User: The target is a helix-turn-helix transcriptional regulator from Staphylococcus, and the binder is a 92-residue minibinder.

Target sequence: MDLGKNIKFMRKRRGFTQVELSNKTGISAQAISNIERSYSKATQPQLESLSNALNCKISDLIVDDKEVDYEKIMFSDKKAFDALPLEDRMRILERLQEQADFMIERAKKQ

Starting design: SAEERLARAVGRVEALLERLDRAAERLPYTEQEEQLVGFARFFASSIGTFLEESRRAGEPLSPDQVRWLRSAVRKGAAAARLVREYMRRRAQ

The two are predicted to dock like this:
Amino acid sequence: MDLGKNIKFMRKRRGFTQVELSNKTGISAQAISNIERSYSKATQPQLESLSNALNCKISDLIVDDKEVDYEKIMFSDKKAFDALPLEDRMRILERLQEQADFMIERAKKQ
Amino acid sequence: SAEERLARAVGRVEALLERLDRAAERLPYTEQEEQLVGFARFFASSIGTFLEESRRAGEPLSPDQVRWLRSAVRKGAAAARLVREYMRRRAQ
């Protein structure tokens, strides 16, 4: 999941519209839209403002899906996953949903 | 309630997985089917845990959280149904 999708995910999870996030960050609604659609990149000050408004870490916004070890998550001790804070578990589930989408689409083509 | 509907959706996925696991005793999963079943099982279990925690804390999940989790359970169901279809084809 790229940066823009992570920002959109966190925004929707907070229940914010793009306009509401704009008001909380001082970033224009158009700039937020462009960042979420990956038409432009967020600057470091924008990332700081976004993470503060979304009550998350900058690392949550820049997480690279390719670095997630889905086999470890699915086959490791479920107890360790369940011990994570709710927001972390929901983020991991969102990333696993995108992986599942790829697997389902690939399977359908067989 | 929305949480009750989500719980029922989780239960339906778990029931389908149980049937698939029984069928797999006679017709083992392919590697792809194992991965799809793995996703379905993980989503159902994780969402069940969220619902249990919400109930025990007396703090219901927000409507946005429920919508988001419903999306995950729907993907788990789709994965499990696809495995069912593939096993059915391989059995024929």

How does this design sit on the target?

Model: Its second and third helices lie against a helical surface. On binder helix 2, Phe39, Phe42, Phe43 and Phe50 cover a nonpolar stretch that includes target Met74, Phe81, Leu86, Leu93, Leu96 and Ala100. Helix 3 follows a more polar edge, along target Glu94, Gln97 and Asp101. All structures and outcomes here come from computed predictions, not from measurements.

User: What does Phe50Gly do to the binder?

Model: The predicted effect is negative. Phe50 rests against target Leu86, Arg89 and Leu93, and with glycine the binder cannot be placed reliably. Glycine offers no side chain and may also loosen the helix. The starting design remains the running best.

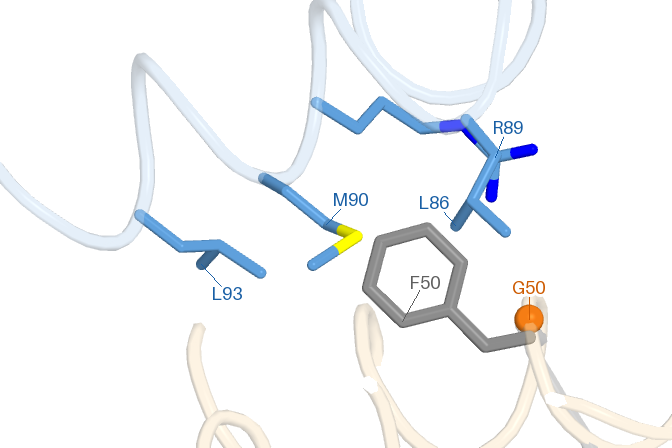
Phe50Gly, with the old side chain in gray, the new residue in orange, and target Leu86, Arg89, Met90 and Leu93 in blue. Each close-up shows one of several predicted models, with close polar atoms joined by dashes; a bond that most other predictions lack is treated as absent in the text.

User: What about Trp68Arg, on helix 3?

Model: It is expected to enhance affinity and becomes the running best. Tryptophan touches target Phe9, Met90 and Leu93 and hydrogen-bonds to Glu94. Arginine keeps the Met90 contact and forms salt bridges with target Glu87 and Glu94. Charge pairing may help, though so may simply removing the bulky ring.

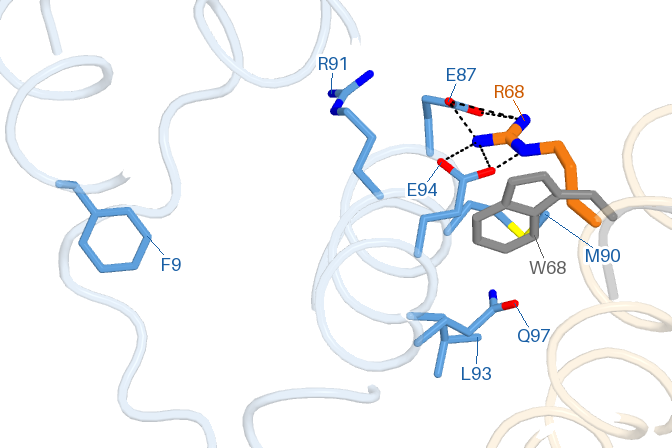
Trp68Arg beside target Glu87, Met90 and Glu94.

User: And Phe39Thr?

Model: This substitution is expected to reduce affinity. The ring spans target Met74, Leu96, Gln99, Ala100 and Met103, whereas threonine reaches only Met74. It seems too short to cover this largely nonpolar patch.

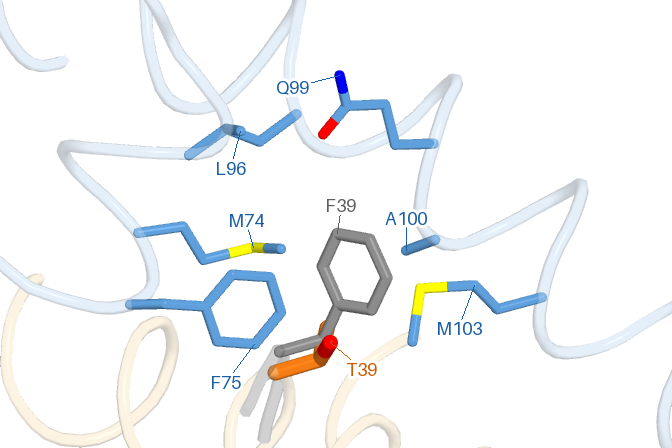
Phe39Thr with target Met74, Leu96, Gln99, Ala100 and Met103.

User: How does Phe50Tyr + Tyr86Trp fare?

Model: The pair has a negative predicted effect. Tyr50 keeps target Leu86 and Met90 but loses Arg89 and Leu93. On helix 3, Trp86 still touches target Ala107, without tyrosine's hydrogen bond to its backbone. Binder Phe43, Ala79 and Leu82 also lose contacts. Either substitution could be responsible.

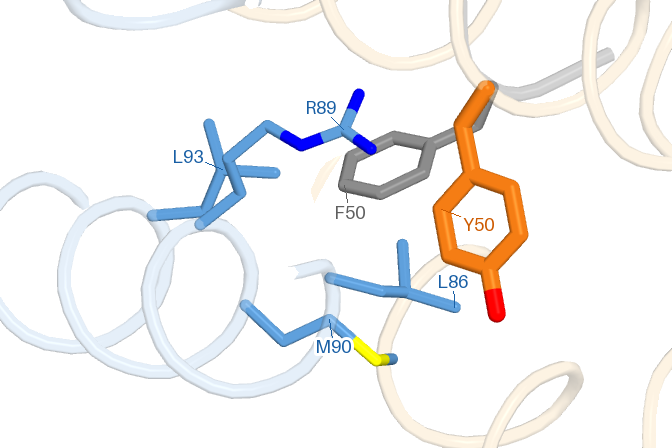
Phe50Tyr with target Leu86, Arg89, Met90 and Leu93.

User: What happens with Phe42Val + Phe50Trp?

Model: The predicted effect is strongly negative. Phe42 nestles among target Ile73, Met74, Lys78, Phe81, Leu93 and Leu96, of which valine retains only Met74. Trp50 adds target Phe81, but binder Ser45 loses its hydrogen bond to target Lys78. Emptying the space around position 42 is a plausible cause, although this variant does not separate the substitutions.

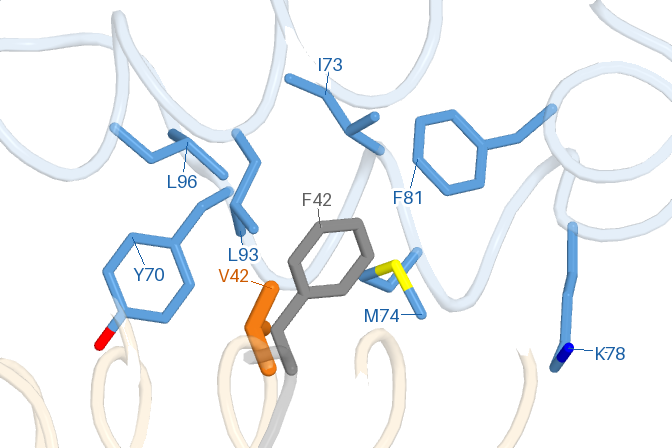
Phe42Val among target Met74, Lys78, Phe81, Leu93 and Leu96.

User: And Phe39Tyr + Tyr86Leu?

Model: Together they are expected to enhance affinity, and both join Arg68 in the running best. Tyr39 preserves the ring's contacts and adds hydrogen bonds to target Glu71 and Gln99. Leu86 gives up the hydrogen bond to target Ala107 and only grazes that residue. A hydroxyl may suit the polar rim of the patch around position 39, but the gain belongs to the pair.

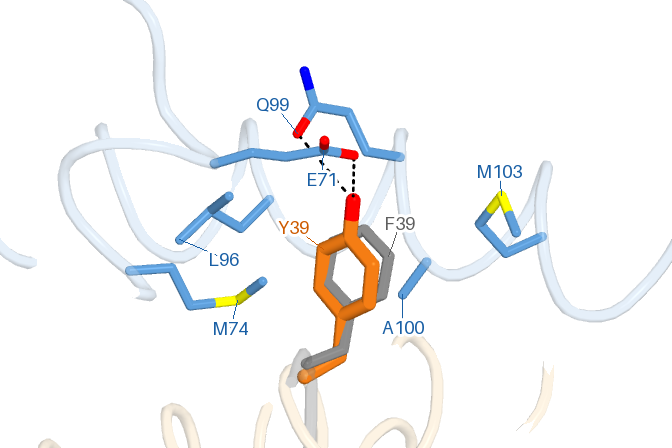
Phe39Tyr with target Glu71, Met74, Leu96 and Gln99.

User: What does Leu36Met + Gly38Gln do?

Model: Predicted affinity is about the same, so neither is carried forward. On helix 2, Met36 keeps target Met103 but loses Ile104. Gln38 settles against target Phe75, which glycine hardly reaches. These changes may offset each other, or both may matter little.

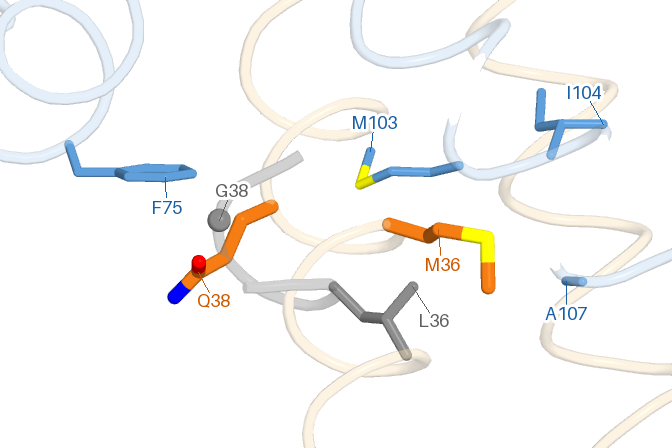
Leu36Met + Gly38Gln with target Phe75, Met103, Ile104 and Ala107.

User: How about Ala79Tyr?

Model: Its predicted effect is negative. Alanine, on helix 3, sits against target Ile104. Tyrosine keeps that contact, adds target Ala100, and hydrogen-bonds to Asp101 and the Gln97 backbone. However, binder Tyr39, Phe43 and Ala72 lose their respective contacts with target Gln99, Ala100 and Gln97. The large ring probably makes its own contacts at the expense of the surrounding fit.

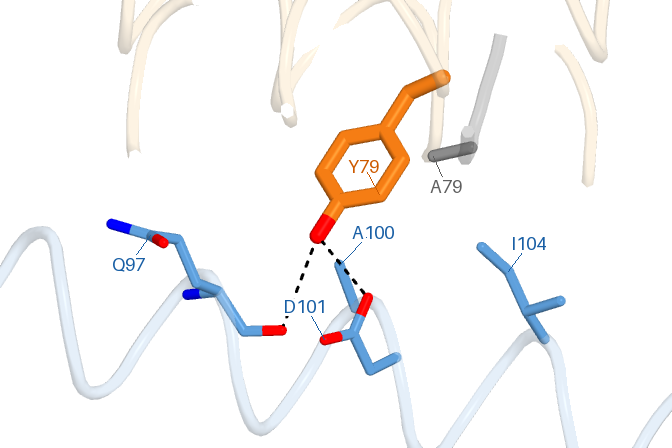
Ala79Tyr beside target Gln97, Ala100, Asp101 and Ile104.

User: And Gln35Glu?

Model: The predicted effect is neutral, and Gln35 stays. Both side chains lean from helix 2 onto target Met103. They are similar in shape, and the added charge finds no steady partner.

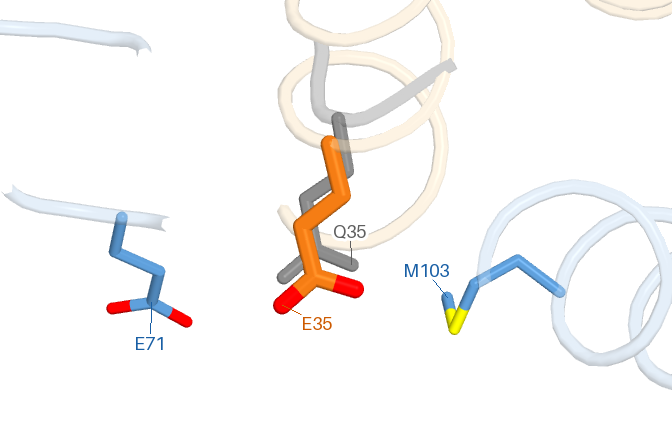
Gln35Glu with target Glu71 and Met103.

User: What about Phe42Arg?

Model: Arginine here is expected to reduce affinity. It touches target Met74 and Phe75 and hydrogen-bonds to the Met74 backbone, but abandons the ring's contacts with Phe81, Leu93 and Leu96. It also brings a positive charge near target Lys78, whose hydrogen bond with binder Ser45 disappears. Lost nonpolar burial and charge repulsion probably both contribute.

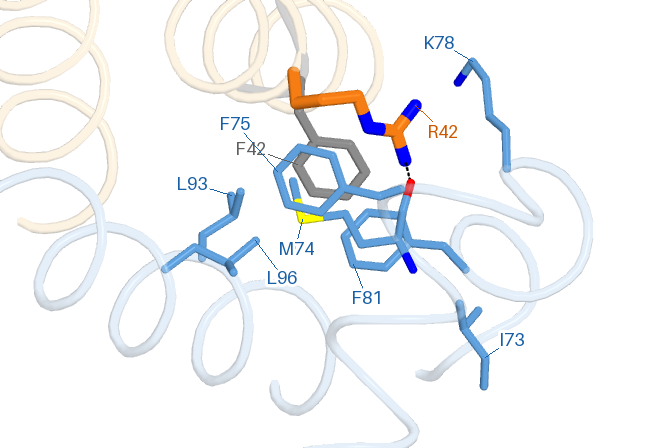
Phe42Arg among target Met74, Phe75, Lys78 and Phe81.

User: What does Leu36Met do alone?

Model: It leaves predicted affinity essentially unchanged and is not kept. Methionine trades leucine's contacts with target Met103 and Ile104 for Ala107, while binder Ala72 gains a backbone hydrogen bond with target Gln97. Either nonpolar side chain appears adequate.

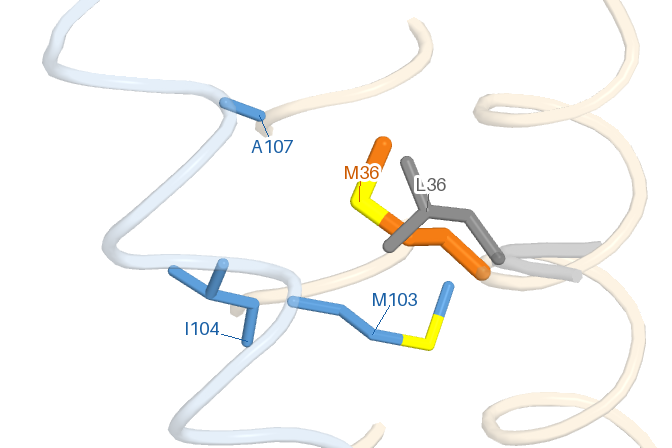
Leu36Met with target Met103, Ile104 and Ala107.

User: How does Gln32Trp + Ser46Phe fare?

Model: This helix 2 pair is expected to reduce affinity sharply. Position 32 moves from target Ala107 to Met103 and Arg106. Phe46 keeps serine's contacts with target Phe81 and Leu93 and adds Arg89 and Met90. Meanwhile, binder Phe42 and Ser45 lose target Lys78, and binder Phe50 loses target Arg89. The added bulk may displace neighbors, though neither substitution can be blamed alone.

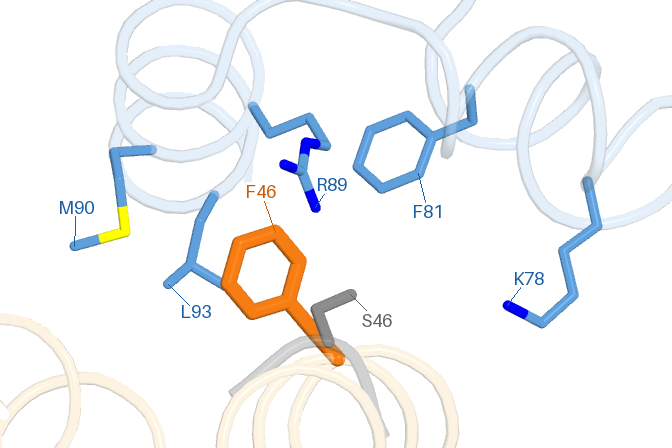
Ser46Phe with target Lys78, Phe81, Arg89, Met90 and Leu93.

User: And Phe50Ile?

Model: The predicted effect is positive, so Ile50 enters the running best. Phenylalanine touches target Leu86, Arg89, Met90 and Leu93, while isoleucine touches only Leu86. The contacts do not explain the gain, though a compact nonpolar side chain may be easier to accommodate.

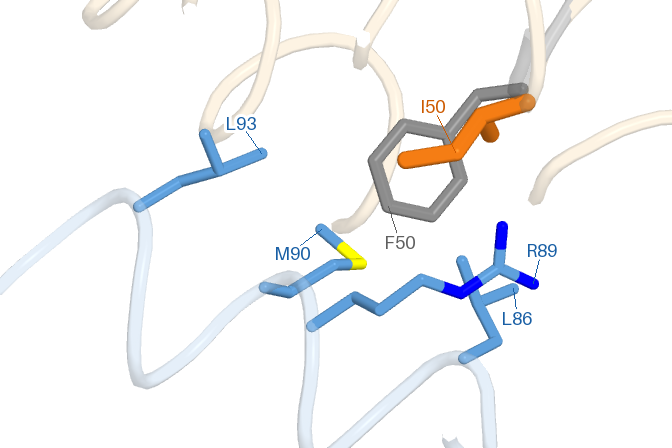
Phe50Ile beside target Leu86, Arg89, Met90 and Leu93.

User: What happens with Phe43Leu?

Model: A reduction in affinity is expected. Phe43 lies across target Leu93, Leu96, Gln97 and Ala100, whereas leucine holds no lasting contact. Binder Gln35, Leu36 and Tyr39 lose contacts too. Being nonpolar seems insufficient here without the ring's reach and breadth.

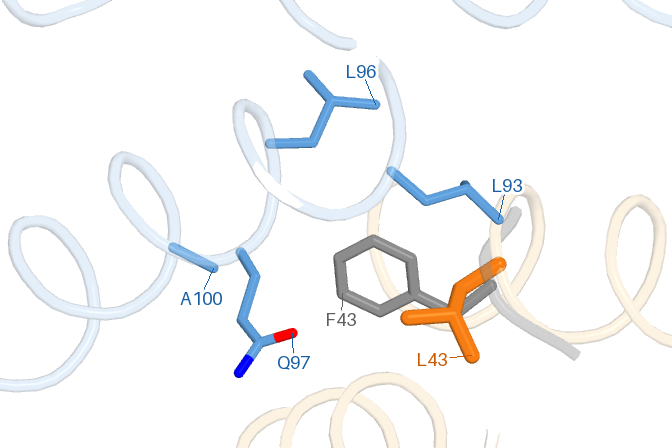
Phe43Leu with target Leu93, Leu96, Gln97 and Ala100.

User: How about Ile50Val?

Model: Little change in affinity is predicted, and Ile50 stays. Valine touches target Leu86 just as isoleucine does, although binder Ala79 loses target Ile104. A small branched side chain seems sufficient at position 50.

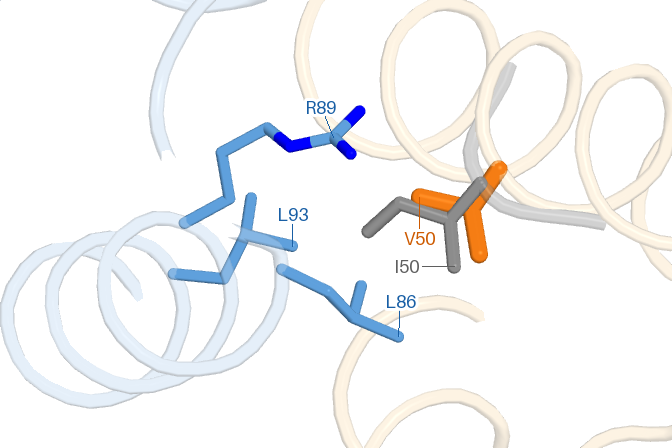
Ile50Val beside target Leu86, Arg89 and Leu93.

User: And Gln35Phe + Tyr39Phe?

Model: The pair is neutral in the predictions and is not carried forward. Phe35 keeps target Met103 and adds Glu71. Phe39 matches tyrosine's contacts with target Met74, Leu96, Gln99 and Ala100. The earlier Tyr39 hydrogen bonds are already absent from the model of the running best, which suggests that the ring matters more than its hydroxyl.

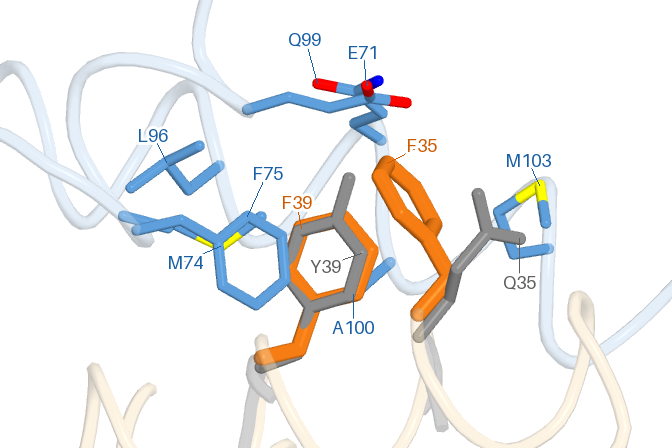
Gln35Phe + Tyr39Phe with target Glu71, Met74, Leu96, Gln99 and Met103.

User: What does Arg68Ile do?

Model: Expected affinity stays about level, so Arg68 remains. Isoleucine loses the salt bridges to target Glu87 and Glu94, but touches Met90 and Glu94 and makes a backbone hydrogen bond with Gln97. Binder Tyr39 loses target Leu96, and binder Lys75 loses target Ala100. The salt bridges thus appear replaceable, and the earlier gain may owe something to removing tryptophan.

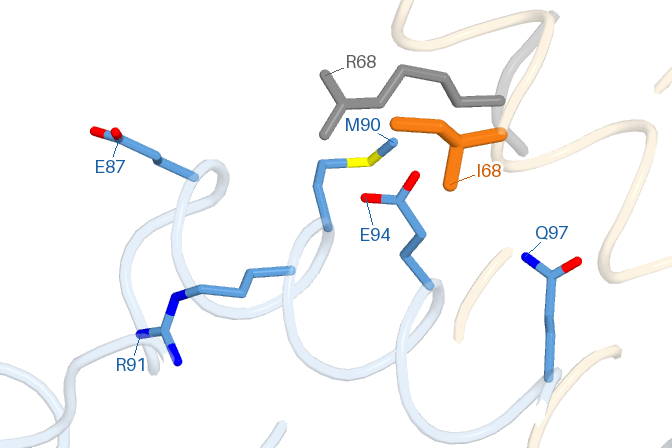
Arg68Ile with target Glu87, Met90, Glu94 and Gln97.

User: What about Phe43Asp?

Model: Its predicted effect is large and negative. Aspartate keeps none of the ring's contacts with target Leu93, Leu96, Gln97 and Ala100. The binder shifts position, and its Leu36 and Tyr39 lose target Ile104 and Gln99, respectively. A short, charged side chain is probably costly to bury against this nonpolar surface.

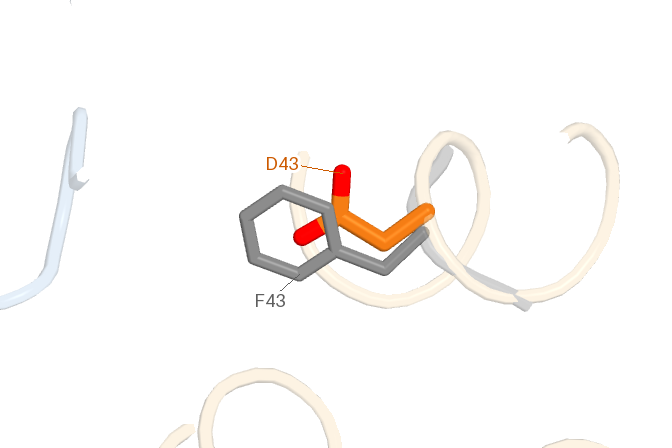
Phe43Asp, with the old binder overlaid on the new pose and no target residue near enough to draw.

User: Which design ranks highest overall?

Model: The one carrying Phe39Tyr + Phe50Ile + Trp68Arg + Tyr86Leu. It ranks far above the start, and its interface is predicted with confidence.

Its sequence is: SAEERLARAVGRVEALLERLDRAAERLPYTEQEEQLVGYARFFASSIGTILEESRRAGEPLSPDQVRRLRSAVRKGAAAARLVRELMRRRAQ

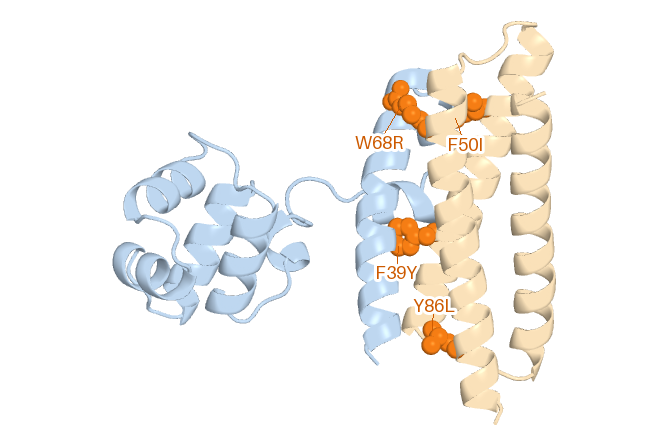
The whole final complex, with the target in pale blue, the binder in pale orange and the side chains that differ from the start as orange spheres.

User: What does this target want from a binder?

Model: The predictions favor aromatic rings at binder positions 39, 42 and 43, covering target Met74, Phe81, Leu93, Leu96 and Ala100. That means tyrosine or phenylalanine at 39 and phenylalanine at the other two. Position 50 does best with a compact, branched nonpolar residue, isoleucine or valine, against target Leu86. At 68, arginine or isoleucine is preferred to tryptophan. Positions 35 and 36 tolerate some variation, while leucine at 86 is supported only as part of a pair.

Around this core, the modelled interface pairs binder Ser45, Glu53, Ser71 and Lys75 with target Lys78, Arg89, Gln97 and Asp101, respectively, though no variant substitutes those binder residues.

The predictions disfavor shrinking the core rings, placing charge at 42 or 43, and putting glycine at 50. They also favor keeping 79 small and, less certainly, avoiding added bulk at 32 and 46, since a larger side chain can gain contacts while its neighbors lose theirs.